Client: Which surface does this 93-residue minibinder cover?

Consultant: It lies across helices and neighbouring loops of the CRAL-TRIO domain of SFH5, a phosphatidylinositol transfer protein from Ajellomyces capsulatus. Every structure and outcome here reflects a computed picture of the interface, not a laboratory measurement.

Client: The target sequence is: ATYSSSKFQGLGYVANYKDQNQGKVVFTWNIYGSVKDANRTFGDVDEFIKWRVALMEMAVKDLKLSEATSVIDYSGEDPYQMIQVHDYQNVSFLRLNPTIKSATKQTIDVFSTAYPELLKEKFFVNVPALMGWVFTALKVFLSKNTIRKFHPITNGVNLAREFSFADELPKSYGGKADELA

The starting binder is: MDKLVREHMLVLKRRLRNIAKLSPEEQKEEVEDIYDEYKRFFRVMGEEKELKKILELAGKDVKEAEKALEKIFEEKGPKVTKFLNRYRTPESQ

Predicted structure:
Amino acid sequence: ATYSSSKFQGLGYVANYKDQNQGKVVFTWNIYGSVKDANRTFGDVDEFIKWRVALMEMAVKDLKLSEATSVIDYSGEDPYQMIQVHDYQNVSFLRLNPTIKSATKQTIDVFSTAYPELLKEKFFVNVPALMGWVFTALKVFLSKNTIRKFHPITNGVNLAREFSFADELPKSYGGKADELA
Amino acid sequence: MDKLVREHMLVLKRRLRNIAKLSPEEQKEEVEDIYDEYKRFFRVMGEEKELKKILELAGKDVKEAEKALEKIFEEKGPKVTKFLNRYRTPESQ
Repeated sequence: ATYSSSKFQGLGYVANYKDQNQGKVVFTWNIYGSVKDANRTFGDVDEFIKWRVALMEMAVKDLKLSEATSVIDYSGEDPYQMIQVHDYQNVSFLRLNPTIKSATKQTIDVFSTAYPELLKEKFFVNVPALMGWVFTALKVFLSKNTIRKFHPITNGVNLAREFSFADELPKSYGGKADELA
Repeated sequence: MDKLVREHMLVLKRRLRNIAKLSPEEQKEEVEDIYDEYKRFFRVMGEEKELKKILELAGKDVKEAEKALEKIFEEKGPKVTKFLNRYRTPESQ
């Protein structure tokens, strides 16, 4: 394959859940505690970005954007947005590493370029105290509309209560389902 | 046209129609929000300056704004696909 699965094993998932009112809700999950060696995972920035684009493209396929075949007036809320969950449980203080900062910035640059307006909400769960400082800094650089979509949740078991489909989420996030595999 | 690029065009056309329904104060905020969200996308197409003009036009003549937007996507949309193809693999397609 063009990207190594061992470097990224357990790091990313796409899942679909069913909202009683909205139907299918597409999630991308990034489980940073699964990273065994940060230098292997993030050190080749181009390879990391290709892997993360592949994950994003899987989620985009699930949004069914390609089924829109006519020019129609979309009114109301955009149904073609996804939810992102970033889980920091068991993550060491890798955020200060220049290589990880560079990979993060390049990833943000690619995604803000090619995937505008696909984010509905972004949850940062199991965040350490250091991450709180990062959110304060991010507020300086991000638009009010973007910051509105960011939701830090200290204890990941409190995630599921954010959704009407709580029971479909894994137990470790406050649901009743099996863990991500 | 790439399916992702086409979907962005459709989303933006909806945002233009929403601008036309807003008060002048709300239009200003909405234009800035859309510009901030899409400026890098349009920069790849070489049309960042035109995006701002189109968003401002939507409050005055939304049909002309949509027409200008469609023209940009038709002519320059492939530049976004080319940008993404740097990062796509056969497995991600």

What does L84I do? The binder's leucine, in helix 4, rests against target A114 and Y115.

Consultant: Predicted affinity is about the same, so the start remains the working design. Isoleucine touches the same pair, suggesting that either hydrophobic shape fits.

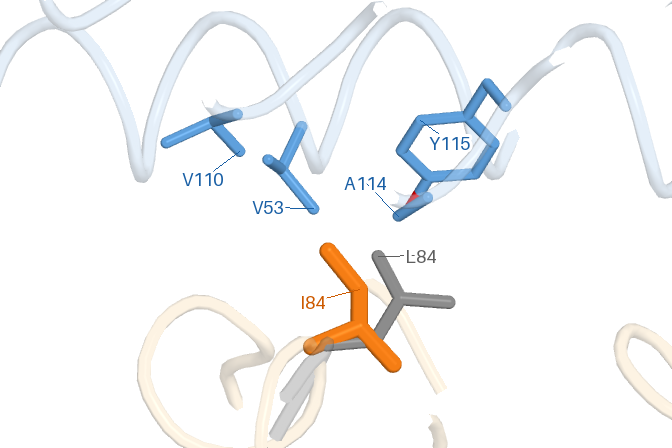
L84I near target A114 and Y115, with the old side chain gray, the new one orange and target residues blue. Dashes in these pictures mark polar contacts in a single prediction; only those that persist from model to model count as bonds in the text.

Client: And E37M, in helix 2? The glutamate touches target P116 and E117, hydrogen bonding to the latter's backbone.

Consultant: The predicted effect is neutral, and glutamate stays. Methionine keeps both neighbours without the hydrogen bond, so that bond may be dispensable.

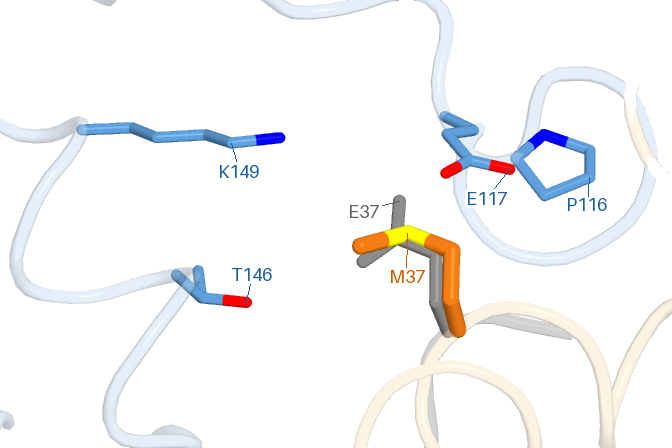
E37M with target P116, E117, T146 and K149.

Client: In helix 1, E7Y replaces a glutamate lying against target L65. What follows?

Consultant: This variant is predicted to bind more tightly and becomes the working design. Tyrosine reaches target L65, I72, Y80 and L118 and hydrogen bonds to target D78. Its broad ring probably covers this largely hydrophobic patch better than a charged side chain can.

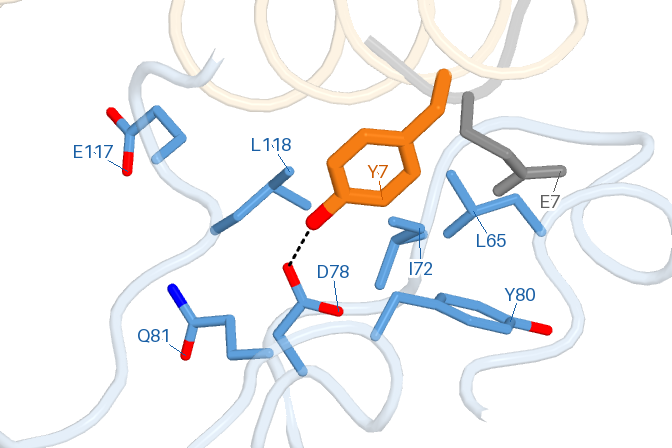
E7Y among target L65, I72, D78, Y80 and L118.

Client: What about R14V, further along that helix? The arginine contacts target V71, I72 and Y74, bonding to the backbone of the latter two.

Consultant: Predicted binding hardly changes, so arginine is retained. Valine touches only target I72, which suggests that arginine's wider reach brings little net benefit.

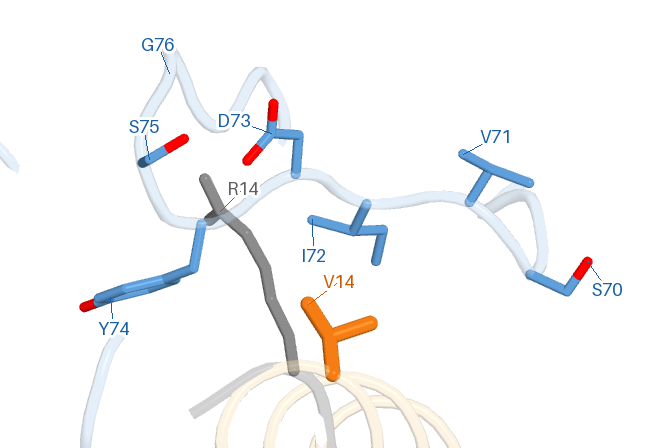
R14V beside target V71, I72, D73 and Y74.

Client: Suppose helix 1 takes H8Y and R15K together. The histidine touches target Y115 and P116 and bonds to the backbone of target A114 and P116. The arginine forms a salt bridge with target E117.

Consultant: The predicted effect is slightly positive, and both mutations join the working design. Tyrosine keeps the ring contacts and the bond to target P116, drops the other bond and reaches target L118. Lysine preserves the salt bridge and lies against its partner. Added packing may help, but this variant cannot apportion the credit.

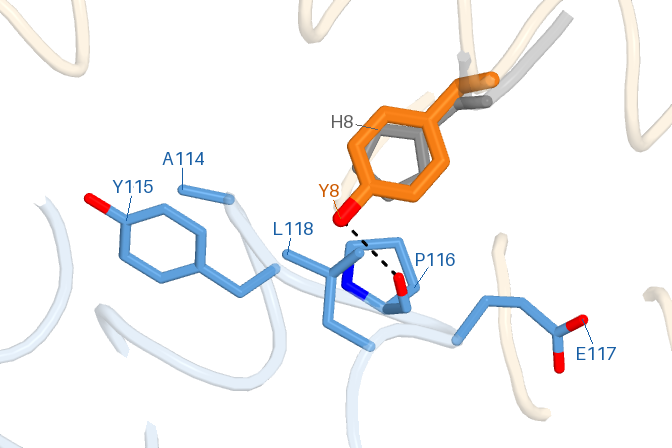
H8Y with target A114, Y115, P116 and L118.

Client: How do R6Q, Y8L and E37Y fare together? Binder R6, in helix 1, only grazes the target around A68, while binder Y8 has the contacts just described. Binder E37 touches target P116 and bonds to target S143, T146 and the E117 backbone, despite that residue's like charge.

Consultant: They are predicted to weaken binding and are left behind. Glutamine remains peripheral. Leucine touches target P116 and E117 but loses target Y115, L118 and the backbone bond. The new tyrosine trades the glutamate's contacts for target N145. A looser hold around target P116 is a plausible cause, though no single mutation is isolated.

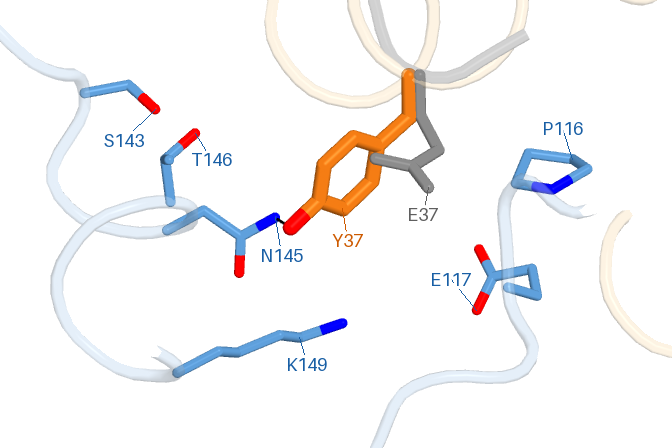
E37Y with target P116, E117, S143, N145 and T146.

Client: What of Y8H with F83Y? Binder Y8 covers target Y115, P116 and L118, and binder F83, in helix 4, meets target V110, T113 and A114.

Consultant: Predicted affinity stays level, and the working design stands. Histidine touches only target P116, and the new tyrosine only target T113. These thinner contacts don't explain the even result, though a new salt bridge from binder E29 to target R148 might compensate.

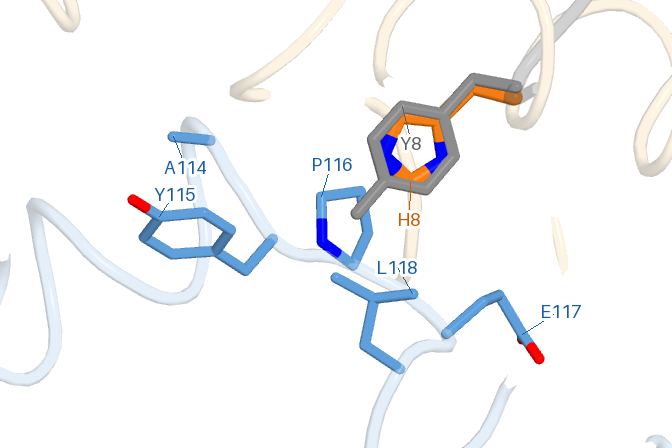
Y8H beside target Y115, P116 and L118.

Client: And Y8H, removing that same ring, with Y87F and S92L? Binder Y87, in helix 4, sits on target I49, V53 and V110. Binder S92, in the closing loop, touches target A54.

Consultant: Predicted affinity is lower, so none is carried forward. Histidine contacts target Y115 and P116 and bonds to the target A114 backbone, while phenylalanine keeps its predecessor's partners. Leucine finds no lasting contact. That makes S92L a suspect, but the combination could be responsible.

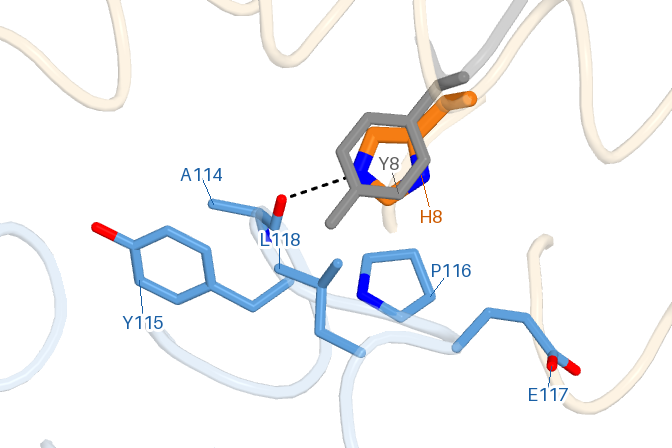
Y8H with target A114, Y115 and P116.

Client: N18G and K21N change helix 1 residues that have no consistent contact with the target. What happens?

Consultant: There is no appreciable change in predicted binding, and neither is kept. The replacements also stay clear of the target, which probably explains the indifference.

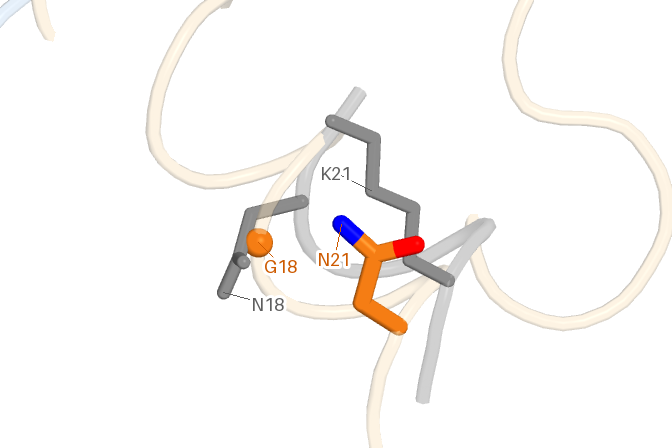
N18G and K21N, with no target residue close enough to draw.

Client: What does Y8H do alone, removing the tyrosine from target Y115, P116 and L118?

Consultant: It is predicted to bind about equally well, and tyrosine stays. Histidine rests on target P116 and bonds to the backbone of target A114 and P116. Either polar ring seems adequate, so the earlier slight gain cannot be assigned to tyrosine alone.

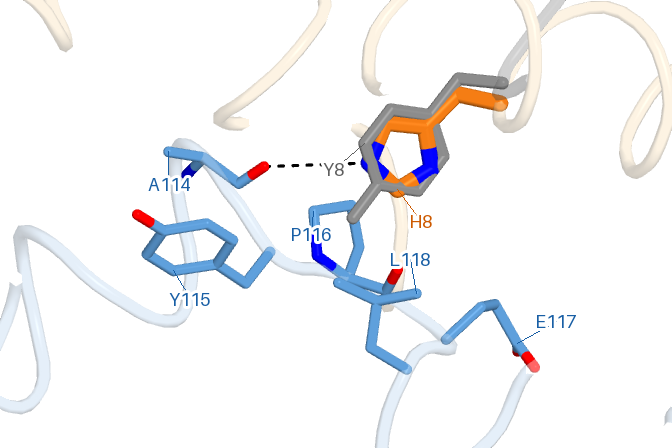
Y8H alongside the target stretch from A114 to L118.

Client: How about N18G with Y87F? The asparagine has no stable partner, and the tyrosine covers target I49, V53 and V110.

Consultant: The pair has a neutral predicted effect, leaving the working design unchanged. Glycine stays out of contact and phenylalanine covers the same nonpolar cluster, so the tyrosine's hydroxyl appears unnecessary.

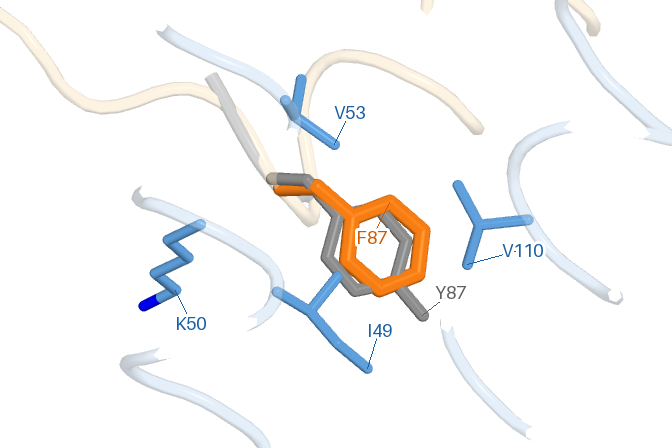
Y87F against target I49, K50, V53 and V110.

Client: Consider V80M, F83Y and Y87F, all in helix 4. Binder V80 makes no sustained contact, binder F83 touches target V110, T113 and A114, and binder Y87 occupies that nonpolar cluster.

Consultant: Together they are predicted to strengthen binding, and all enter the working design. Methionine reaches target A114, the new tyrosine touches only target T113, and phenylalanine holds the cluster. The longer, flexible methionine may supply packing that valine cannot. The other mutations each appear in neutral variants, which points toward V80M, but it is not tested alone.

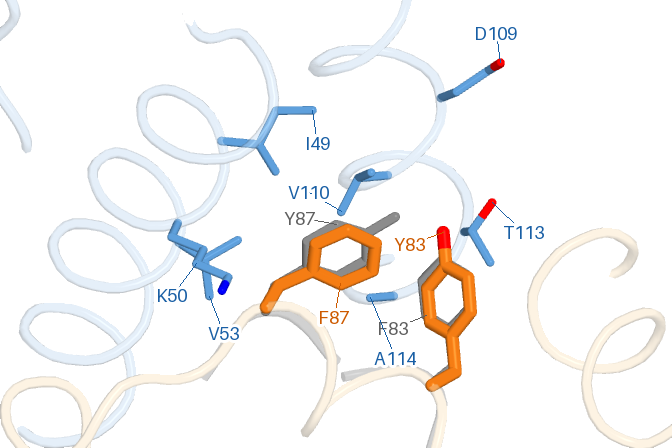
Y87F and F83Y with target I49, V53, V110, T113 and A114.

Client: What does S92Q do? The loop serine now lies against target A54 and E57.

Consultant: Predicted affinity is essentially unchanged, so serine remains. Glutamine keeps both contacts and adds a hydrogen bond to the target A54 backbone. That bond may merely replace one with water.

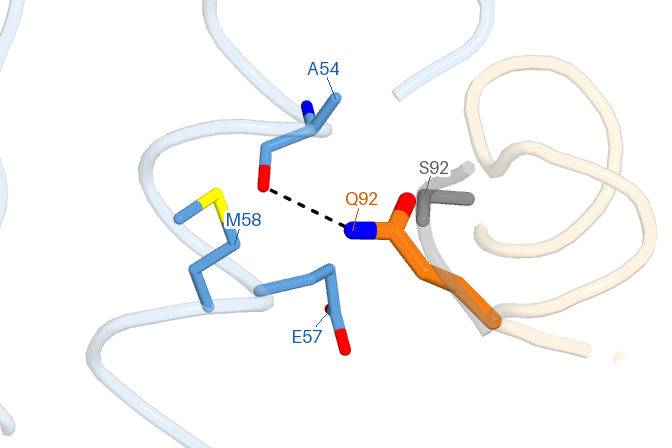
S92Q near target A54, E57 and M58.

Client: And L4V, where the helix 1 leucine leans on target Y115?

Consultant: Modelled binding holds steady, and the mutation is not adopted. Valine still touches that ring, so a smaller hydrophobic side chain apparently suffices.

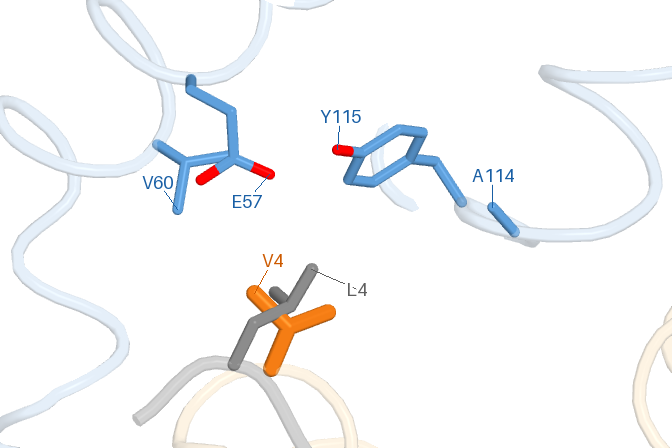
L4V with target E57, V60, A114 and Y115.

Client: Which design ranks best overall?

Consultant: The one carrying E7Y, H8Y, R15K, V80M, F83Y and Y87F. It is predicted to bind far more tightly than the start, with a confidently modelled interface. Its sequence is: MDKLVRYYMLVLKRKLRNIAKLSPEEQKEEVEDIYDEYKRFFRVMGEEKELKKILELAGKDVKEAEKALEKIFEEKGPKMTKYLNRFRTPESQ

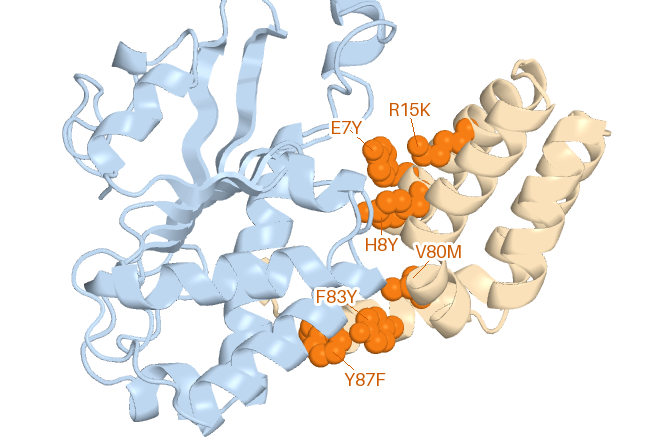
The final complex, with the target pale blue, the binder pale orange and side chains that differ from the start as orange spheres.

Client: What does this target want from a binder?

Consultant: The predictions favor broad coverage of its hydrophobic patches. The clearest case is tyrosine at binder position 7, against target L65, Y80 and L118. Along helix 4, they favor binder M80, Y83 and F87 as a set, covering target A114, T113 and the I49, V53 and V110 cluster. Aliphatic side chains at binder positions 4 and 84 meet target Y115, with some freedom of shape.

Around target P116 and E117, the favored arrangement has tyrosine or histidine at binder position 8, bonding to the backbone, and a positive charge at position 15. Binder E37, Y38 and F41 also line this region, and binder R88 pairs with target E57, though of these only position 37 is varied. Serine or glutamine suits binder position 92.

The predictions caution against combinations that strip contacts from binder positions 8 and 37 together, or that put leucine at 92, although individual blame remains uncertain. They give little reason to expect tighter binding from an extra hydrogen bond alone, or from changing residues that stay clear of the target.